# Fitting a nanobody to a charged helix and its neighboring strand

A surface that mixes charged and greasy side chains poses an awkward problem: a binder has to cover the hydrocarbon without leaving the nearby charges cut off from water and unpaired. This site on pyridoxamine 5'-phosphate oxidase from Gammaproteobacteria is such a surface. A helical stretch sets Asp36 and Glu40 among Ile39, Val43 and Ala44, while a nearby strand carries Arg72 next to Ile73 and Leu74.

All the structures and binding outcomes here came from computation, not from measurement.

Target sequence: MSEFYTPTQRKLQDEYNTRDLADHVAAAIVVDELADPHIEFIVARNMFFLSTVDENGFPSCSYKGGAPGFIRILNPNTLVFPNYDGNGMFMSQGNIAATSKVGLLFINFEVPQRIRLRGTAKLLHDGPMVESYPGALTVTEISIEKVWINCARYVHRMEPKGGLSSFLPREDGTYKIAPWKRIDVLQEGITKSERKEAEAIGLITLEEYAEMEALGEVK

Starting nanobody: EVQLVESGGGLVQPGGSLRLSCAASGRISIGLTMGWFRQAPGQEREFVALIFLADGFTDYSDSAKGRFTISRDNAKNTVYLQMNSLKPEDTGVYFCAASRTGLERPSYWGQGTQVTVSS

This is the structural model for those sequences.
Amino acid sequence: MSEFYTPTQRKLQDEYNTRDLADHVAAAIVVDELADPHIEFIVARNMFFLSTVDENGFPSCSYKGGAPGFIRILNPNTLVFPNYDGNGMFMSQGNIAATSKVGLLFINFEVPQRIRLRGTAKLLHDGPMVESYPGALTVTEISIEKVWINCARYVHRMEPKGGLSSFLPREDGTYKIAPWKRIDVLQEGITKSERKEAEAIGLITLEEYAEMEALGEVK
Amino acid sequence: EVQLVESGGGLVQPGGSLRLSCAASGRISIGLTMGWFRQAPGQEREFVALIFLADGFTDYSDSAKGRFTISRDNAKNTVYLQMNSLKPEDTGVYFCAASRTGLERPSYWGQGTQVTVSS
């Protein structure tokens, strides 16, 4: 179905007498490729939310962070972003490999605005695009199907407190050791090189780690 | 509206080097991709190299790889093309180009600068 709305969404529009409004809104804001204002907004983001669907039909929502520019627009219907080192669960990547449909939400909290996007994704496991993102395990490539700007009426205005996460990969593709790997009682469970880095930074107790987390100081 | 002004073209012997510059002015933003195309006499413009201003991602044509390096100075809104090991086949007019959607269909062009590689 090439329509923006599903039959169930249409049924609700009829029940609440909003079908004509919904049609006018979609005609005004929903497009099937990126325009310059979308691109300017998206490229400036340092984070977004990724929605994927697993093989059982359950949605997943994941935070994706990076330095501004980590989302690349290759053409009006194609964007890419890196998949950095994580916790080994591969939730988003597994869902993409199995079901391919994705939703993205881009938000600016400082000047409230948001853009929603949906499309079909695939994973790039090697090659120049993956190599061009230091530290990336894979790259997600999205074929964009629909993009629209939503009303920002309920987006709370916020200011950033700090800079970018220090856990983003370095230019050489290496990563800062995760703080939980510095916990003294976990040292036998990590690699030799990780132990050396943890010892160089300084080991912490489980209690110290819990205190740092409670204060939002885990770095 | 973005204006692009190239400089650095000239005559060089085979094996030599040139550095092209492209100064951008107007509504410059992080979402801009800049790059270079070239046009030999009687030929269509062909892609040479691009750079994303936001994160510095670069891409090159096959003929440019290993010999040419594109770079940027965002403080000056300028991109550079360092061309090494020049060959007679590199002769042509080099155009700076820019777009927000990659350089498949550039939105802005400079006037071009002549590069001639001849003994």

Residues are numbered sequentially along each chain, not by an antibody scheme. Mutations always refer to the binder, and each design was built on and compared with the template, the best design up to that point.

## The CDR loops along the helix and strand

The first design was G31Y/R100Y. In CDR1, Gly31 grazed the target's Glu40 and Val43, while Arg100 in CDR3 lay against Asp36 and formed a salt bridge with Glu40. The predicted verdict on binding was strongly unfavorable, and no reliable pose emerged. A tyrosine may have been too bulky for the space a glycine had occupied, though the two mutations could not be judged separately.

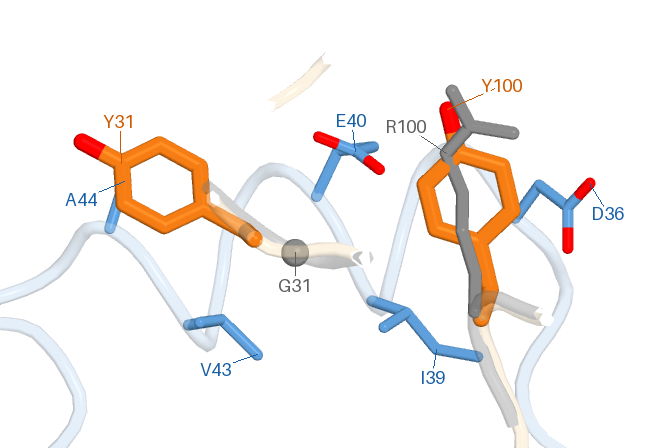
R100Y/G31Y laid onto the template's pose near target Asp36, Glu40 and Val43, with old side chains in gray, new ones in orange and target residues in blue. Throughout, dashed lines are the polar contacts of just the one model drawn; the discussion ignores those that don't recur across predictions.

Next came F52Q/T101Q. Phe52 in CDR2 rested on the target's Arg72, and Thr101 in CDR3 on its Ile39 and Pro76. The predicted call was much weaker binding. The complex could not be modeled with confidence, and either polar amide may have been a poor substitute for the original packing.

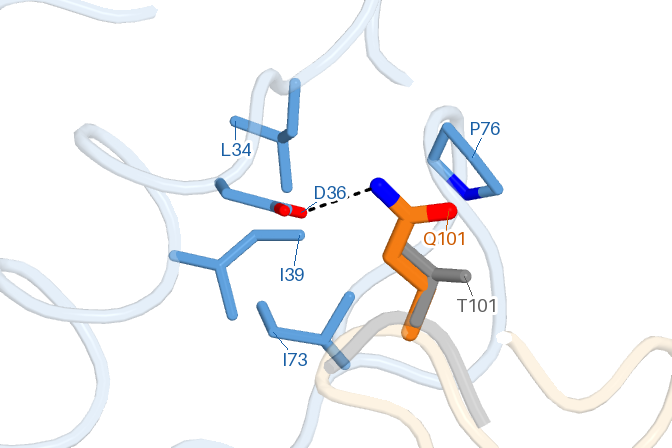
T101Q beside target Asp36, Ile39 and Pro76.

A54G removed a methyl group from CDR2, where Ala54 only brushed the target's Val43, Pro68 and Gly69. This mutation was predicted to strengthen binding, and it joined the template. Gly54 kept the same light contacts, but the binder's Arg100 gained a salt bridge to target Asp36, and Thr101 now met Asn75. Glycine's backbone freedom may have let the whole binder settle a little differently.

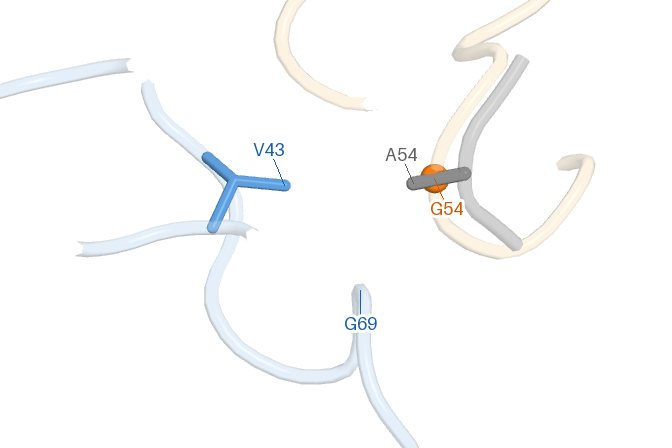
A54G next to target Val43 and Gly69.

G31D/G54Q/G102S gave side chains to three glycines. Gly31 skimmed the target's Ile39 and Val43, Gly54 its Val43, Pro68 and Gly69, and Gly102 its Ile73 and Leu74. In the model, the combination appeared to impair binding severely, leaving no trustworthy pose. Any of these close, largely nonpolar spots might have lacked room for a polar group.

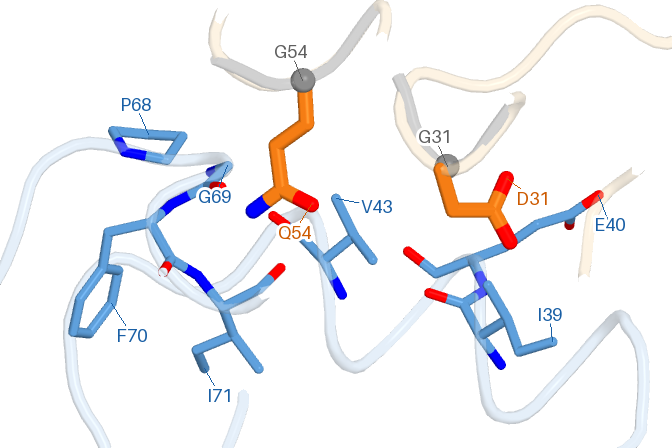
G54Q/G31D laid onto the template's pose, near target Ile39, Glu40, Val43 and Pro68.

## CDR3 and the acidic patch

R100F/T101R moved the arginine one place along CDR3. Arg100 had been packing on the target's Ile39 and pairing with Asp36 and Glu40, while Thr101 touched Asn75 and Pro76. The computed verdict was favorable, and both mutations were carried forward.

Phe100 gave up the salt bridges but still covered target Asp36, Ile39 and Glu40. Arg101 formed salt bridges with Glu33 and Asp36, hydrogen-bonded to the backbone of Leu34 and packed on Pro76. Elsewhere, the binder's Arg27 reached target Glu40, and Phe52 reached Leu74. The pair plausibly divided the labor, with a ring covering the helix and a cation reaching the acids beside it.

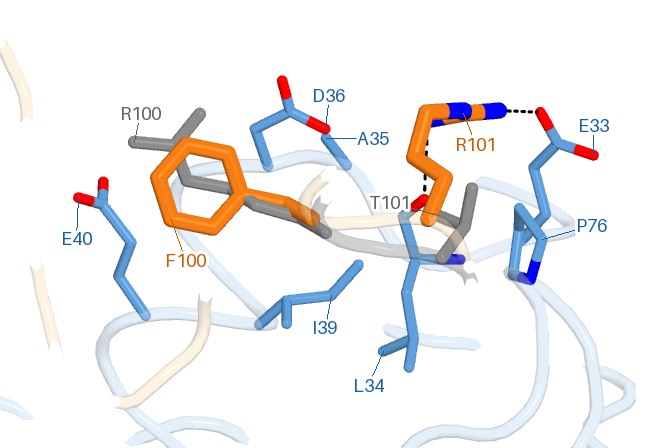
T101R/R100F among target Glu33, Leu34, Asp36, Ile39 and Glu40.

## CDR2 at Arg72, and the flanking loops

In the template, Ser29 hydrogen-bonded to the target's Glu40, Phe52 spanned its Arg72, Ile73 and Leu74, and Phe57 lay on Arg72 and Ser132. S29G/F52S/F57M altered all three. The prediction was a steep drop in binding, with no dependable pose. The design had shed a hydroxyl and both rings at once, so it could not show which loss mattered.

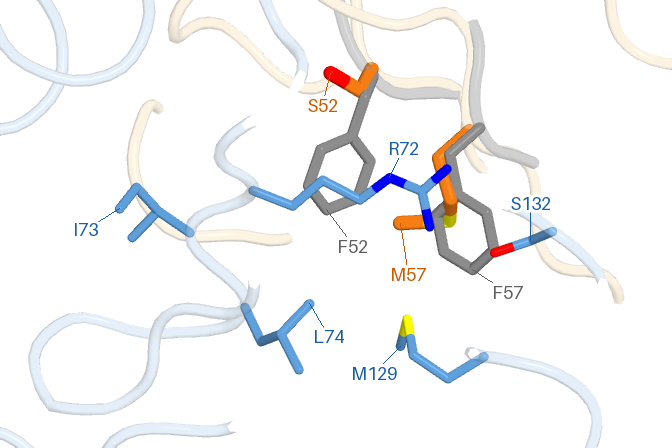
F57M/F52S laid onto the template's pose, by target Arg72, Leu74 and Ser132.

F57Y added a hydroxyl to the ring lying on target Arg72 and Ser132. It was predicted to leave binding about where it was, and the template kept Phe57. Tyr57 made the same contacts, suggesting that the ring did the work and the hydroxyl was merely tolerated.

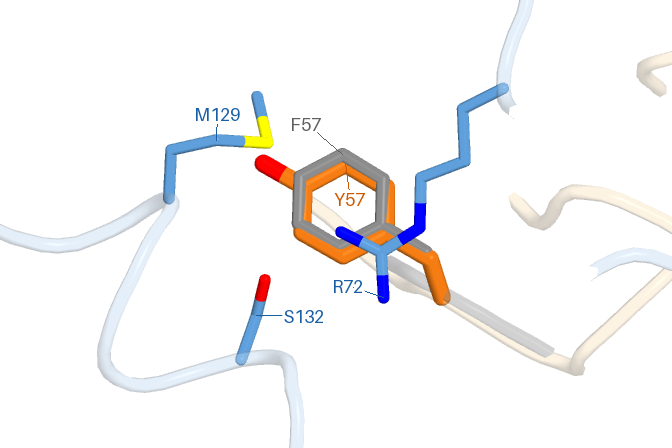
F57Y beside target Arg72, Met129 and Ser132.

G31D was then modeled alone, at the glycine that skimmed target Ile39 and Val43. It appeared to weaken predicted binding greatly, and the binder could not be placed reliably. A carboxylate here would probably face hydrocarbon while sitting near the target's negative Asp36 and Glu40. This mutation could by itself have accounted for the earlier G31D/G54Q/G102S result.

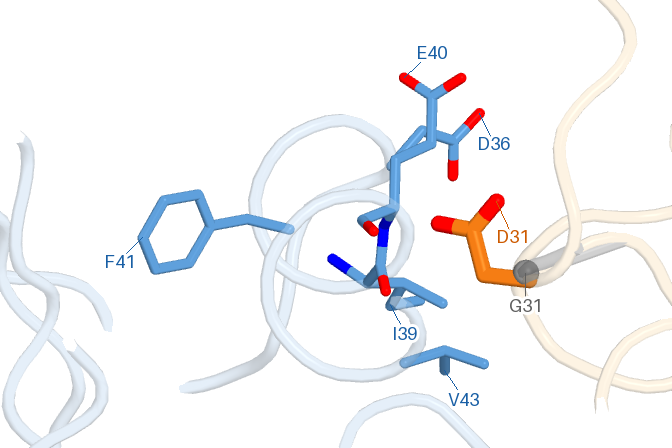
G31D laid onto the template's pose, near target Asp36, Ile39, Glu40 and Val43.

D55S replaced the CDR2 aspartate that packed on target Gly69 and formed a salt bridge with Arg72. Here the predicted verdict was heavily unfavorable, with no convincing pose. Serine is shorter and uncharged, so the likeliest explanation was that the target's Arg72 had lost its counterion.

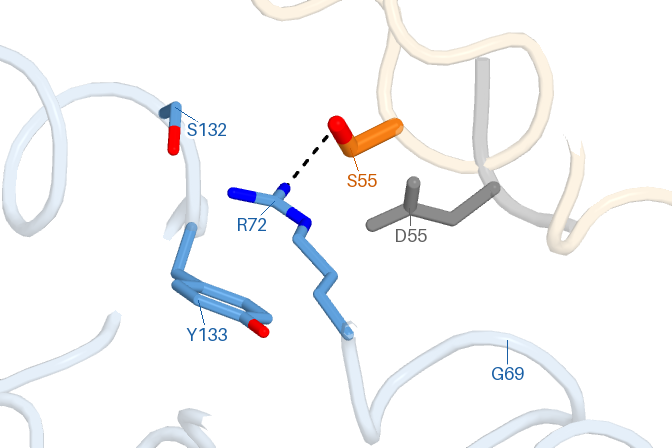
D55S near target Gly69 and Arg72.

F52Y/G102H enlarged two residues facing the strand. Phe52 covered target Arg72, Ile73 and Leu74, and Gly102 just reached Leu74. The computed call was far poorer binding, and the pose was too uncertain to read. The new hydroxyl, the imidazole or both may have crowded the strand.

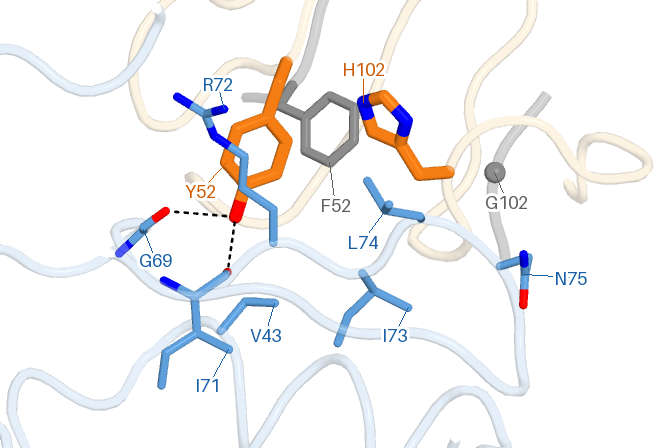
F52Y/G102H along target Arg72, Ile73 and Leu74.

## Contacts from CDR1 across to CDR3

S29R/I30V/F52W changed the serine bonded to target Glu40, the isoleucine nestled against Val43, Ala44 and Pro68, and the phenylalanine on the strand. Together they were predicted to weaken binding sharply, and no credible complex resulted. An arginine near a glutamate looks attractive on paper, but its effect could not be separated from those of the smaller valine and larger tryptophan.

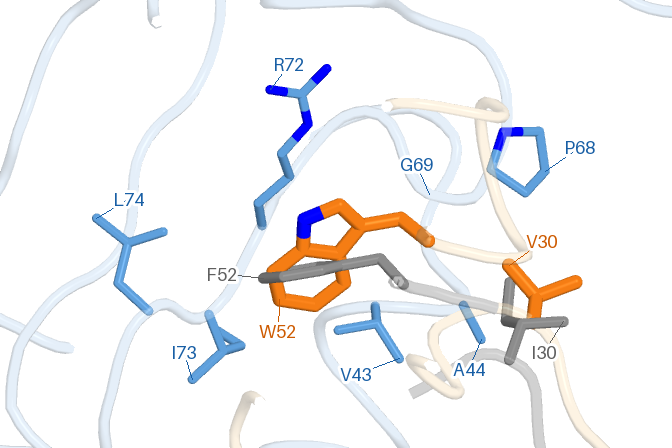
I30V/F52W near target Val43, Ala44, Pro68 and Arg72.

D55N/R101F neutralized two binder charges. Asp55 paired with target Arg72, and Arg101 engaged Glu33, Asp36 and the Leu34 backbone. As modeled, the pair appeared to damage binding badly, and the pose was unresolved. Asparagine keeps aspartate's shape without its charge, and phenylalanine offers nothing to pair with an acid, so lost salt bridges were a reasonable explanation.

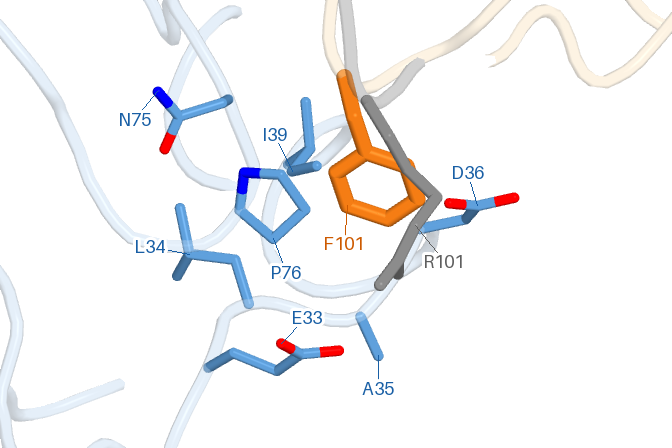
R101F laid onto the template's pose, by target Glu33, Leu34 and Asp36.

I30L/F52R/R101M touched every CDR: Ile30 against target Val43, Ala44 and Pro68, Phe52 on the strand, and Arg101 at Glu33 and Asp36. The predicted verdict was markedly unfavorable.

The binder shifted. Leu30 retained only target Pro68, Met101 moved onto Ile39 and Ile73, and Phe100 picked up Val43. Arg52 hydrogen-bonded to the target's Ser132 backbone but brought its positive charge close to Arg72. The binder's Asp55 and Phe57 both lost hold of that arginine, and Asp55 also left Gly69. Repulsion and missing salt bridges probably outweighed the new packing.

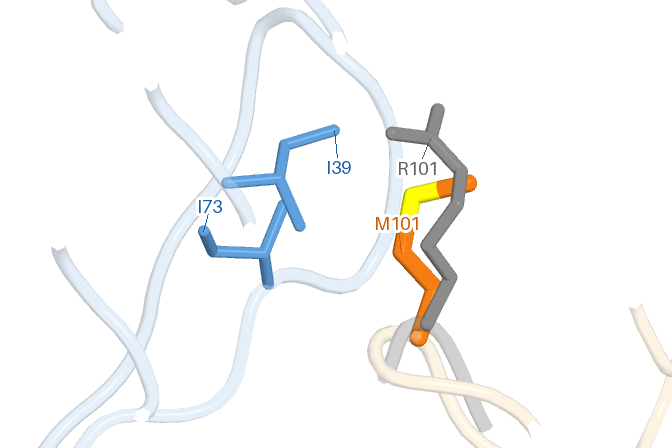
R101M near target Ile39 and Ile73, with the old binder laid onto the new pose.

## Single side chains at Val43, Arg72 and Glu40

I30V trimmed one carbon from the side chain packed against target Val43, Ala44 and Pro68. The predicted call was a large loss of binding, with no well-defined pose. Valine presumably fell short of this hydrophobic patch, a defect that the S29R/I30V/F52W design would have shared.

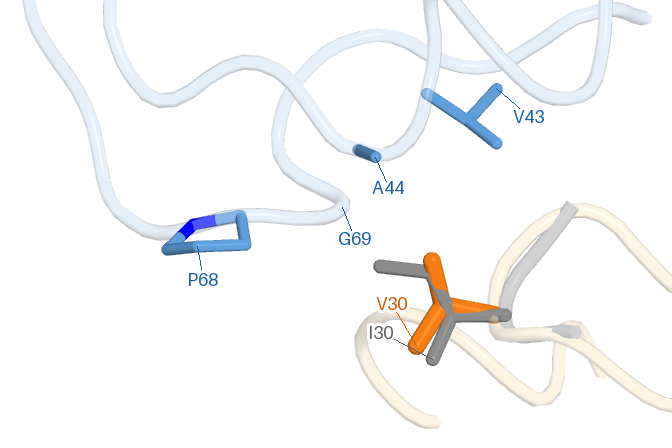
I30V facing target Val43, Ala44 and Pro68.

F57M exchanged the ring on target Arg72 and Ser132 for a flexible chain. It was predicted to weaken binding considerably. Met57 still touched Arg72 but no longer Ser132. The binder's Phe52 traded target Leu74 for Val43, Asp55 slipped off Gly69, and Arg101 lost its hydrogen bond to Leu34. Since tyrosine had been tolerated, a flat aromatic face at position 57 seemed to help seat the whole interface.

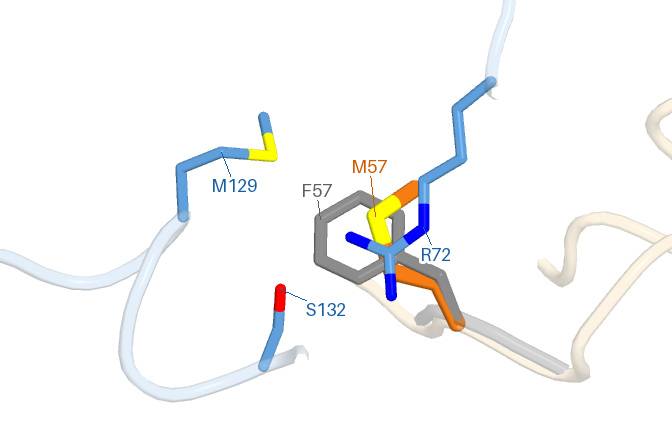
F57M beside target Arg72, Met129 and Ser132.

S29G took away the serine side chain that hydrogen-bonded to target Glu40. The model pointed to severely impaired binding and offered no firm pose. The missing bond may have been responsible, or glycine may have made CDR1 too flexible to hold its shape.

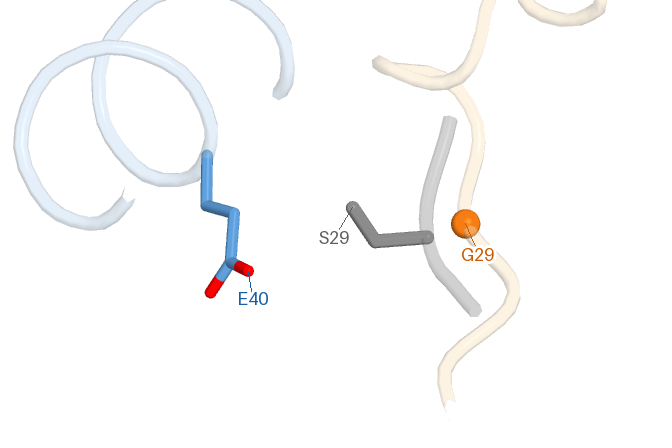
S29G near target Glu40.

## The helix face, the strand and the surrounding charges

G31A/F52M/F57Y changed the glycine skimming target Ile39 and Val43, the ring across Arg72, Ile73 and Leu74, and the ring on Arg72 and Ser132. The predicted verdict was favorable, and all three mutations entered the template.

Ala31 packed against target Ile39, Glu40 and Val43. Met52 touched only Arg72, and Tyr57 kept its predecessor's contacts. Because F57Y alone had been neutral, the gain probably came from G31A, F52M or the combination. A methyl group filling a gap too small for tyrosine and too hostile for aspartate would fit the results at position 31. The contacts did not explain any benefit from methionine.

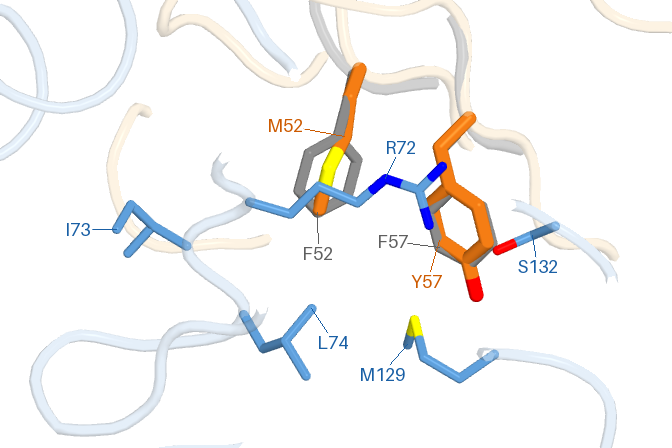
F57Y/F52M by target Arg72, Leu74 and Ser132.

R27K/R101D replaced two arginines. Arg27 now formed a salt bridge with target Glu40, and Arg101 still held Glu33, Asp36 and the Leu34 backbone. The computed call was drastically reduced binding, with no believable pose. Lysine preserved the charge at position 27, whereas Asp101 would have set an acid among acids. That made R101D the likelier cause, though it was not tested alone.

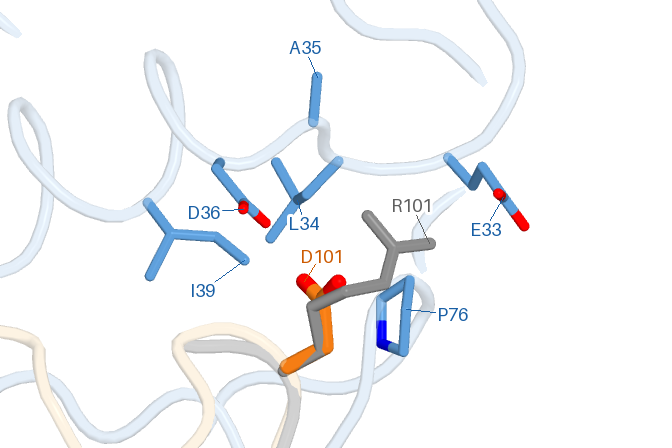
R101D laid onto the template's pose, near target Glu33, Leu34 and Asp36.

## What this target wants

The best design overall carried G31A/F52M/A54G/F57Y/R100F/T101R. It was predicted to bind far better than the starting nanobody, with a confidently modeled interface.

Final nanobody: EVQLVESGGGLVQPGGSLRLSCAASGRISIALTMGWFRQAPGQEREFVALIMLGDGYTDYSDSAKGRFTISRDNAKNTVYLQMNSLKPEDTGVYFCAASFRGLERPSYWGQGTQVTVSS

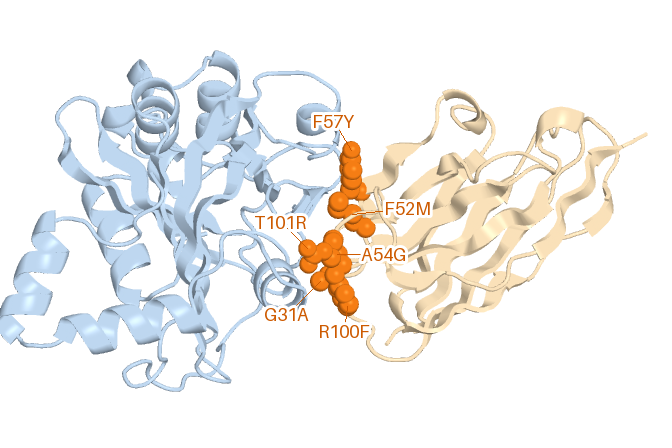
The whole final complex, with the target in pale blue, the binder in pale orange and side chains that differ from the start as orange spheres.

The predictions favored a binder that met each charged region with its opposite: Arg101 at the target's Glu33 and Asp36, Arg27 at Glu40, and Asp55 at Arg72. Alongside that aspartate, they favored an aromatic ring, phenylalanine or tyrosine, at position 57. Binder position 52 accommodated phenylalanine or methionine, although it was never varied alone.

On the target's helix, they favored closely fitted nonpolar side chains: Ile30 against Val43 and nearby Pro68, a small Ala31 against Ile39 and Val43, and Phe100, introduced together with Arg101, over Asp36, Ile39 and Glu40. Glycine suited binder position 54, and Gly102 was only ever replaced in designs that fared poorly. Serine was preferred to glycine at position 29, even though its hydrogen bond was not among the final contacts.

The predictions argued against shortening Ile30, removing the ring at 57 or neutralizing Asp55. They also disfavored designs that placed like charges together, whether an acid at binder position 31 or 101 near the target's acidic patch, or an arginine at 52 beside its Arg72.